The site on this blue (type 1) copper domain-containing protein from Hoyosella posed a mixed chemical problem. Its loops and a short stretch of strand placed nonpolar proline, methionine and isoleucine side chains beside acidic ones, so an antibody Fv had to cover a greasy surface while accommodating nearby carboxylates. Nothing here was measured: all structures were computed, and each effect on binding was judged from a model's assessment of the interface.

Target sequence: MAVGCGSESDATESAVVHDGDGPAIVQATNMEFSPHTIVIGVGDTVEWFFNDGPIEHNVVGVGDSAPQDFASPMVALDSWSYTFTEAGEYDYVCTIHPQKTGRVIVE

Starting Fv: VH: DVQLKQSGPGLVQPSQSLSITCTVSGFSLSMYSVHWVRQSPGKGLEWLGVISANGKLRYNAAFISRLTISKDNSKSQVFFKMNSLQANDTGIYYCGRLLGTPDGTYWGQGTSVTVSS VL: DIQMTQTTSSLSASLGDRVTISCRASQDIDDYLNWYQQKPDGTVKLLIYYADNLASGVPSRFSGSGSGTDYSLTISNLEQEDIATYFCQQSEDFPLTFGGGTKLEIK

Here is the predicted structure of the unmutated complex.
Amino acid sequence: MAVGCGSESDATESAVVHDGDGPAIVQATNMEFSPHTIVIGVGDTVEWFFNDGPIEHNVVGVGDSAPQDFASPMVALDSWSYTFTEAGEYDYVCTIHPQKTGRVIVE
Amino acid sequence: DVQLKQSGPGLVQPSQSLSITCTVSGFSLSMYSVHWVRQSPGKGLEWLGVISANGKLRYNAAFISRLTISKDNSKSQVFFKMNSLQANDTGIYYCGRLLGTPDGTYWGQGTSVTVSS
Amino acid sequence: DIQMTQTTSSLSASLGDRVTISCRASQDIDDYLNWYQQKPDGTVKLLIYYADNLASGVPSRFSGSGSGTDYSLTISNLEQEDIATYFCQQSEDFPLTFGGGTKLEIK
Repeated sequence: MAVGCGSESDATESAVVHDGDGPAIVQATNMEFSPHTIVIGVGDTVEWFFNDGPIEHNVVGVGDSAPQDFASPMVALDSWSYTFTEAGEYDYVCTIHPQKTGRVIVE
Repeated sequence: DVQLKQSGPGLVQPSQSLSITCTVSGFSLSMYSVHWVRQSPGKGLEWLGVISANGKLRYNAAFISRLTISKDNSKSQVFFKMNSLQANDTGIYYCGRLLGTPDGTYWGQGTSVTVSS
Repeated sequence: DIQMTQTTSSLSASLGDRVTISCRASQDIDDYLNWYQQKPDGTVKLLIYYADNLASGVPSRFSGSGSGTDYSLTISNLEQEDIATYFCQQSEDFPLTFGGGTKLEIK
């Protein structure tokens, strides 16, 4: 945590900041979500592209504060979008590949 | 909990159509794909196609001209129809959730299909 | 289409033995390789996914290995219930394809 002075998490150091007008993009490929952590603004949309061939994935929010509708179907070679309307940190997983995790930081 | 139950005729005349209904329980068709596979003495296991959670279809190119897969989410049913059956289409036809994951895969009981020569 | 080859169509082994079943892909499949067990009554069960991950409820005497084009299923300490046919299956690309199977018998 050399940047910005503090004991911030490693996820902050690896975060990718969304800076465009279109959806923030996460690729579901190579059995991972890339980037793992993305930073967006309130009201922004994230679009997951499931480009891992025939392998099916989903995106499901985890934790007590996760929105109930932050849950995609199982898909392959398709995309799914979710719009975040409240600031916070939103962890998610693929429910059938539990090591496949990600985070959306909404500022 | 998760079950896939198959129905449909087992004996088919040459050039006729095969129709199988796969009724699912313990999961929603709006959330999961259903795949179709057959097993035959001559060709072993062959993947035939898939209908995805959002209704998108993929077919094995070898079967695309004579195969139709569809579903009705509200009835929890997936429909399989294959036209122009010949003797080498004899085998056991399965529907299934083919996710290679800790939850495992779920296969229907199979529909034994005999095409008289 | 990616061809999956199991050159050994049948094996006989004794209780307690260690057996290895081989599977070869016609091209690199990046560990997108599953192993299935089909019991004599026709029921099919996933054993191994993503080359070397044990599926839920599968005994630890089953293991998967390999990479690239060459993959193996190993059964240690063979038991009577392991009488079955074993199939590999690739999920790197559509169409999904299966090996020809290896029938295991206990003598």

Numbering is sequential along each chain, with antibody residues marked VH or VL. Each candidate was made from and compared with the baseline, the best design up to that point.

## Candidate 1: VH T101L

VH Thr101, in CDR-H3, had rested against target Ile96 and His97. Replacing it with leucine was predicted to weaken binding greatly. The complex could not be modelled with confidence, so no new contacts could be assigned. The larger, wholly nonpolar side chain may have fitted poorly where threonine sat.

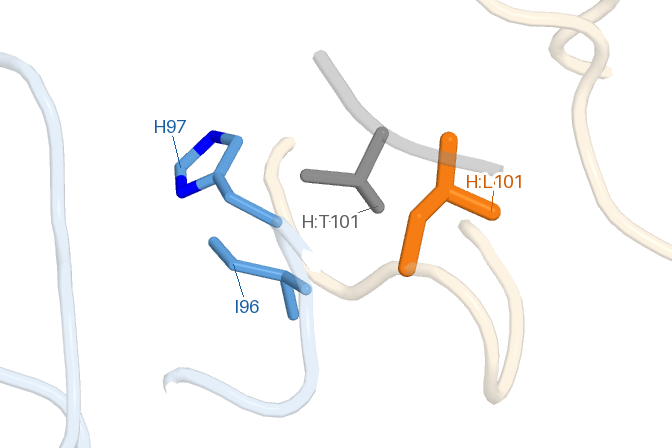
VH T101L is shown with target Ile96 and His97, with the old side chain in gray, the new one in orange and target residues in blue. The close-ups each come from a single predicted structure, whose polar contacts are dashed; only those that persist from model to model count as bonds in the text.

## Candidate 2: VH R58N

Asparagine replaced VH Arg58, a CDR-H2 residue that had only grazed target Leu77. The candidate was predicted to bind far worse and had no reliable placement on the target. So marginal a contact did not explain the loss, although arginine may have supported the loop or complemented the target's negative charge.

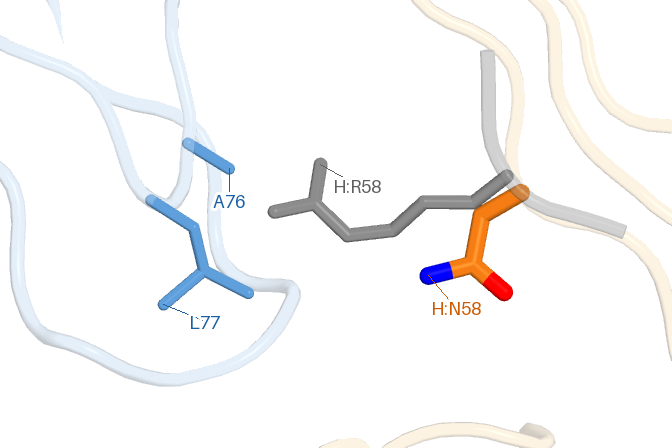
VH R58N is shown with target Ala76 and Leu77.

## Candidate 3: VH S30R, VH R58A and VL D93E

All three original residues were peripheral: VH Ser30 had brushed target Pro73, VH Arg58 target Leu77, and VL Asp93 target Pro54. Together, the mutations were predicted to weaken binding sharply. No dependable complex emerged. Removing VH Arg58 may again have mattered, but its share could not be separated from the others.

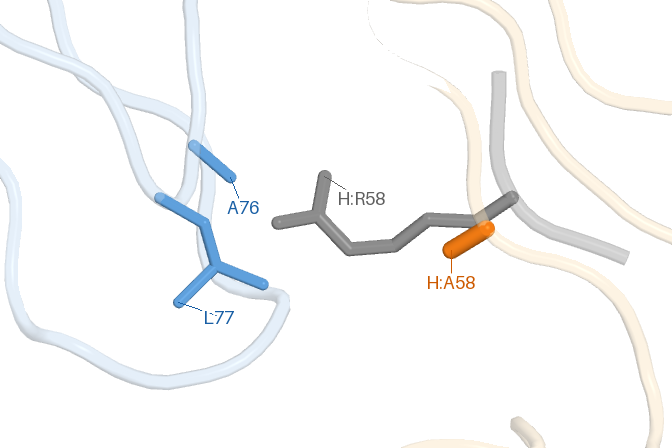
VH R58A is shown with target Ala76 and Leu77.

## Candidate 4: VH L99I

VH Leu99 in CDR-H3 had packed against target Glu56, Met74 and Ile96. With isoleucine there, the candidate was predicted to bind about equally well, and the mutation was not kept. VH Ile99 met target Pro54, Ile55 and Glu56, while VH Pro102 gained contact with target Ile96 and VH Thr101 lost target His97. The isomer apparently traded one packing arrangement for a comparable one.

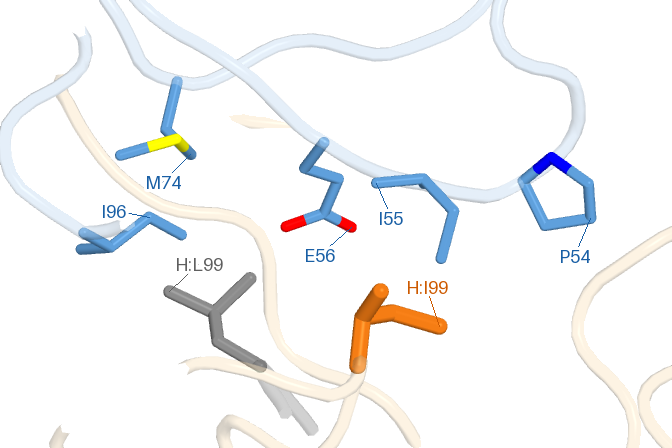
VH L99I is shown with target Pro54, Ile55, Glu56, Met74 and Ile96.

## Candidate 5: VH S33K

Lysine replaced VH Ser33 of CDR-H1, which had hydrogen-bonded to target Glu56. The mutation was predicted to weaken binding greatly, and the binding geometry became uncertain. Although lysine can pair with glutamate, it was probably too long for a gap that serine already bridged.

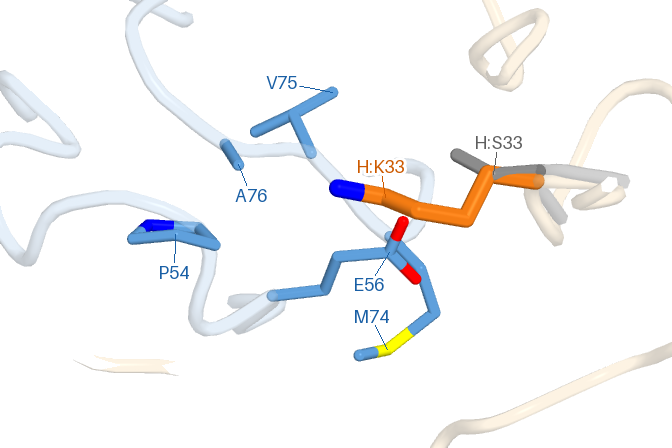
VH S33K is laid onto the baseline pose beside target Pro54, Glu56, Met74, Val75 and Ala76.

## Candidate 6: VH D103V, VL D93S and VL L96F

In CDR-L3, VL Leu96 had packed against target Pro54, which VL Asp93 only skimmed, while VH Asp103 had lightly touched target Ile96. The candidate was predicted to bind far worse. Its contacts could not be resolved. Crowding by phenylalanine and altered loop shapes after the loss of the aspartates were both plausible causes.

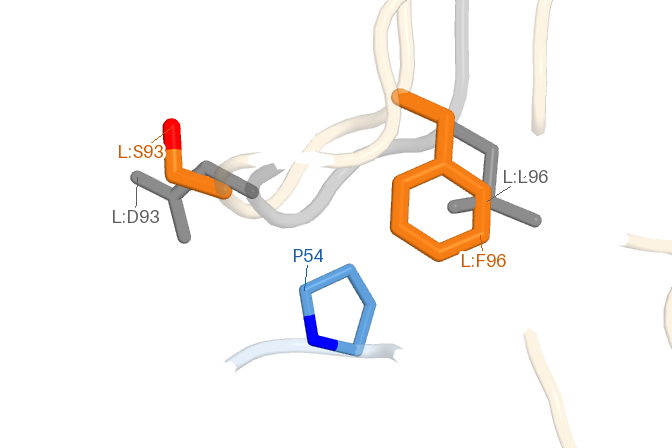
VL L96F and VL D93S are shown with target Pro54.

## Candidate 7: VL S91D

VL Ser91 in CDR-L3 had made glancing contact with target Pro54 and Ile55. Aspartate was predicted to leave binding essentially unchanged, so the starting design remained the baseline. VL Asp91 packed against target Ile55, a gain perhaps offset by placing a charge beside a nonpolar side chain.

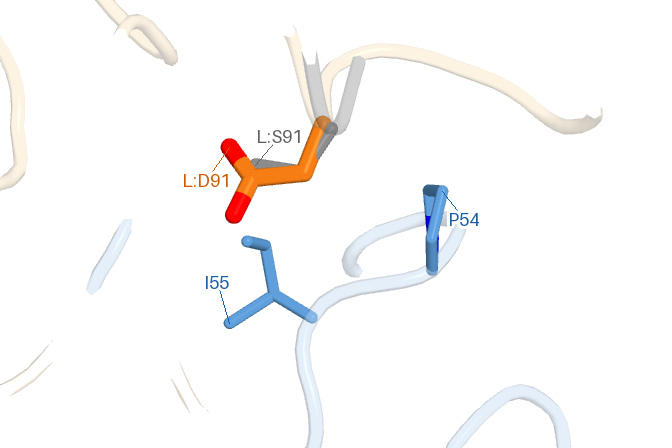
VL S91D is shown with target Pro54 and Ile55.

## Candidate 8: VH S52W, VH P102D and VL Y32N

Neither VH Ser52 in CDR-H2 nor VH Pro102 in CDR-H3 had contacted the target consistently. VL Tyr32 in CDR-L1 had packed against target Met31 and Ile55 and hydrogen-bonded to target Asp52. The candidate was predicted to bind better, and all three mutations entered the baseline.

VH Trp52 lay against target Glu56 and Ala76 and hydrogen-bonded to the glutamate. VH Asp102 made no lasting contact, VL Asn32 retained only target Ile55, and VH Thr101 lost target His97. The indole, offering both a broad face and a hydrogen-bond donor, may have outweighed these losses, but no mutation was tested alone.

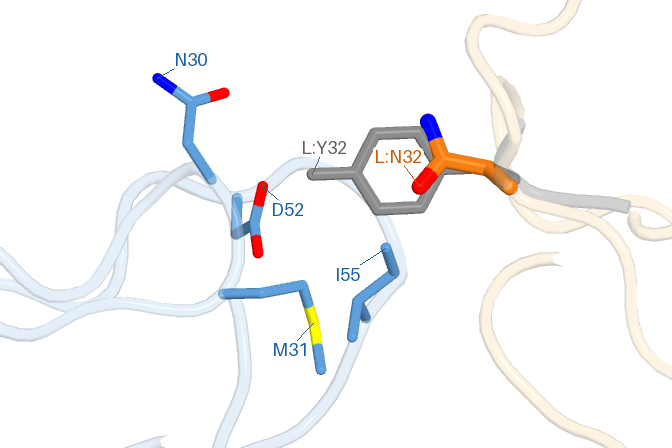
VL Y32N is shown with target Asn30, Met31, Asp52 and Ile55.

## Candidate 9: VH Y32H

The ring of VH Tyr32 in CDR-H1 had lain against target Met74. Histidine was predicted to weaken binding and was not kept. It scarcely reached the methionine, suggesting that the smaller, more polar ring covered this side chain less well.

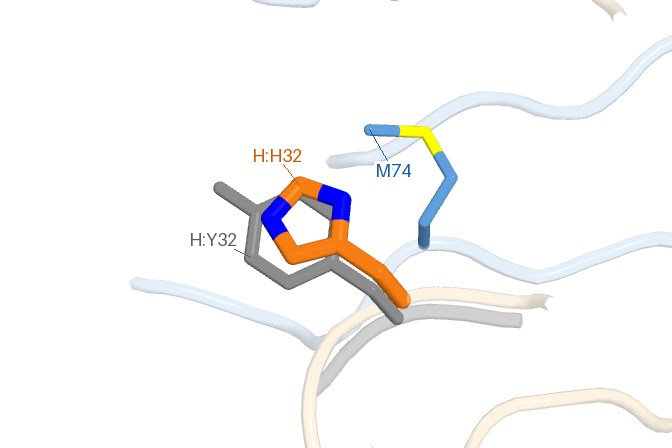
VH Y32H is shown with target Met74.

## Candidate 10: VH L99H, VH G100Y and VH T101R

In this stretch of CDR-H3, VH Leu99 and Thr101 had packed against target Ile96, with VH Gly100 just touching it. The candidate was predicted to bind worse. Yet VH His99 contacted target Ile96, VH Tyr100 target Ile55, and VH Arg101 target His97, so contacts alone did not explain the decline. The added bulk may have strained the loop.

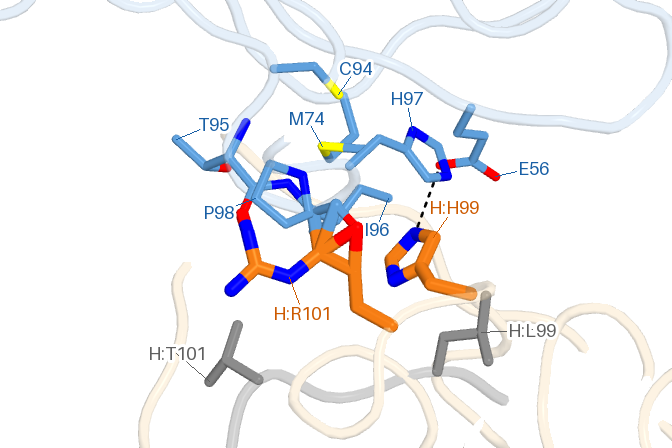
VH T101R and VH L99H are shown near target Glu56, Met74, Ile96 and His97, with the baseline Fv laid onto the new pose.

## Candidate 11: VH S33R

Arginine replaced VH Ser33, the hydrogen-bond partner of target Glu56. This candidate was predicted to bind far worse and could not be placed confidently. Together with the lysine result, this suggested that the position lacked room for a long cation despite the neighboring acid.

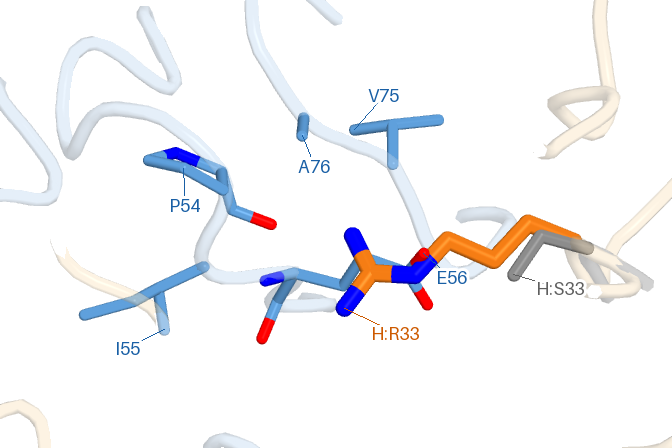
VH S33R is laid onto the baseline pose beside target Pro54, Ile55, Glu56, Val75 and Ala76.

## Candidate 12: VH Y32M, VH W52K and VH N54A

VH Tyr32 had covered target Met74, VH Trp52 had engaged target Glu56 and Ala76, and VH Asn54 had hydrogen-bonded to target Asp78. Changing all three was predicted to weaken binding severely. No trustworthy interface remained to inspect. Losing two aromatic rings and a polar contact together probably removed too much support.

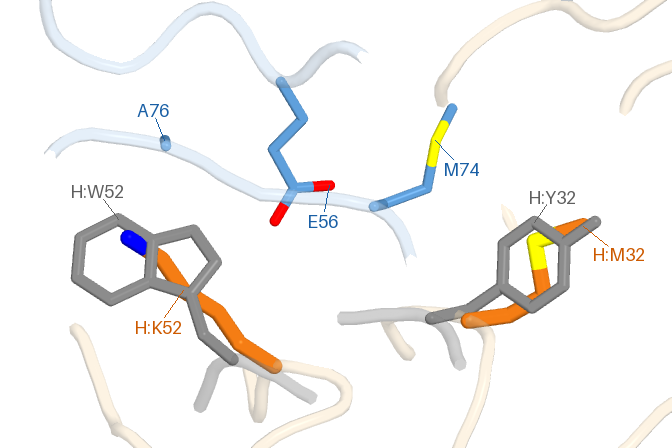
VH W52K and VH Y32M are shown with target Glu56, Met74 and Ala76.

## Candidate 13: VH G100P

VH Gly100 had only brushed target Ile96. Proline was predicted to strengthen binding and was carried forward. It made no persistent target contact, and VH Leu99 lost its packing against target Ile96, so the contacts did not account for the gain. Proline's restricted backbone may have held CDR-H3 in a favorable shape.

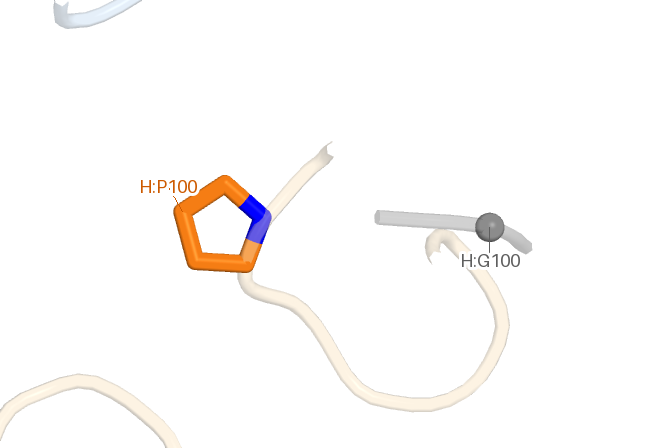
VH G100P is shown with the baseline Fv laid onto the new pose and no target residue close enough to draw.

## Candidate 14: VH M31L, VH N54Y and VH L99G

VH Met31 had packed against target Pro73 and shared a backbone hydrogen bond with target Met74. VH Asn54 had hydrogen-bonded to target Asp78, and VH Leu99 had rested on target Glu56 and Met74. The candidate was predicted to bind far worse, with no well-defined complex. Disturbing all three VH loops at once was a likely reason, though no single mutation could be blamed.

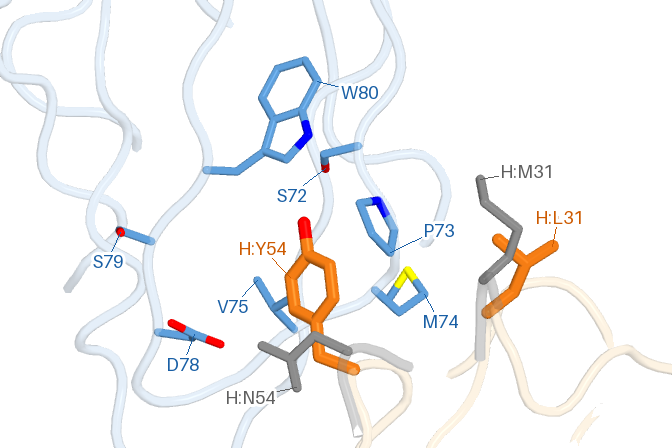
VH N54Y and VH M31L are shown near target Pro73, Met74, Val75 and Asp78.

## Candidate 15: VH N54K

Lysine replaced VH Asn54 in CDR-H2, the neutral hydrogen-bond partner of target Asp78. The mutation was predicted to strengthen binding and joined the baseline. VH Lys54 formed a salt bridge with target Asp78, packed along target Pro73, Val75 and Asp78, and hydrogen-bonded to the backbone of target Ser79. VH Lys56 gave up its own packing and salt bridge with target Asp78 and hydrogen-bonded to the backbone of target Leu77. Lysine probably suited this spot because its methylene groups covered nonpolar surface while its charged tip reached the acid.

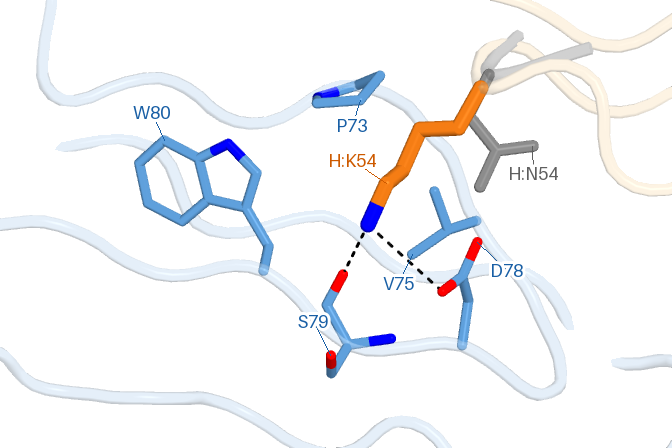
VH N54K is shown with target Pro73, Val75, Asp78, Ser79 and Trp80.

## Final design and site preferences

Candidate 15 was the best design overall. It carried VH S52W, N54K, G100P and P102D with VL Y32N, had a confidently modelled interface, and was predicted to bind far better than the starting Fv.

Final Fv: VH: DVQLKQSGPGLVQPSQSLSITCTVSGFSLSMYSVHWVRQSPGKGLEWLGVIWAKGKLRYNAAFISRLTISKDNSKSQVFFKMNSLQANDTGIYYCGRLLPTDDGTYWGQGTSVTVSS VL: DIQMTQTTSSLSASLGDRVTISCRASQDIDDNLNWYQQKPDGTVKLLIYYADNLASGVPSRFSGSGSGTDYSLTISNLEQEDIATYFCQQSEDFPLTFGGGTKLEIK

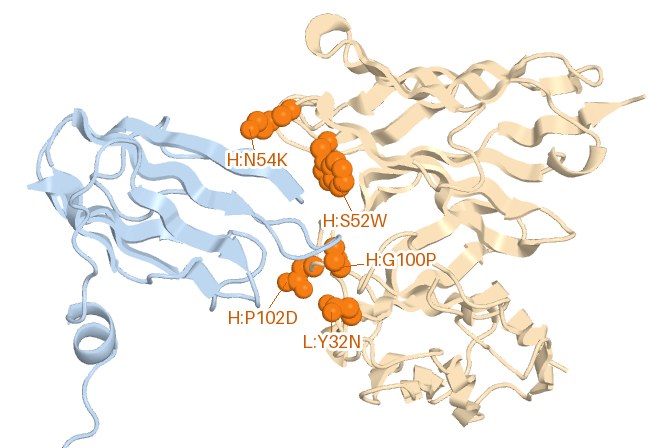
The final complex is shown with the target in pale blue, the Fv in pale orange and side chains that differ from the start as orange spheres.

The predictions favored meeting the target's acids while covering the nonpolar surface around them. At target Glu56, this meant a small hydrogen-bonding residue at VH 33 and probably a large aromatic at VH 52. At target Asp78, it meant a long cation at VH 54. Around target Pro73 and Met74, packing came from VH Met31, Ala53, Tyr32 and Leu99, with tyrosine preferred to histidine and leucine about equal to isoleucine. VL Phe94 and Leu96 covered target Pro54, and the compact VH Thr101 met target Ile96.

The predictions also favored proline at VH 100 and arginine at VH 58, despite their minimal contact with the target. They disfavored long cations at VH 33, leucine at VH 101, and replacing several established contact residues at once.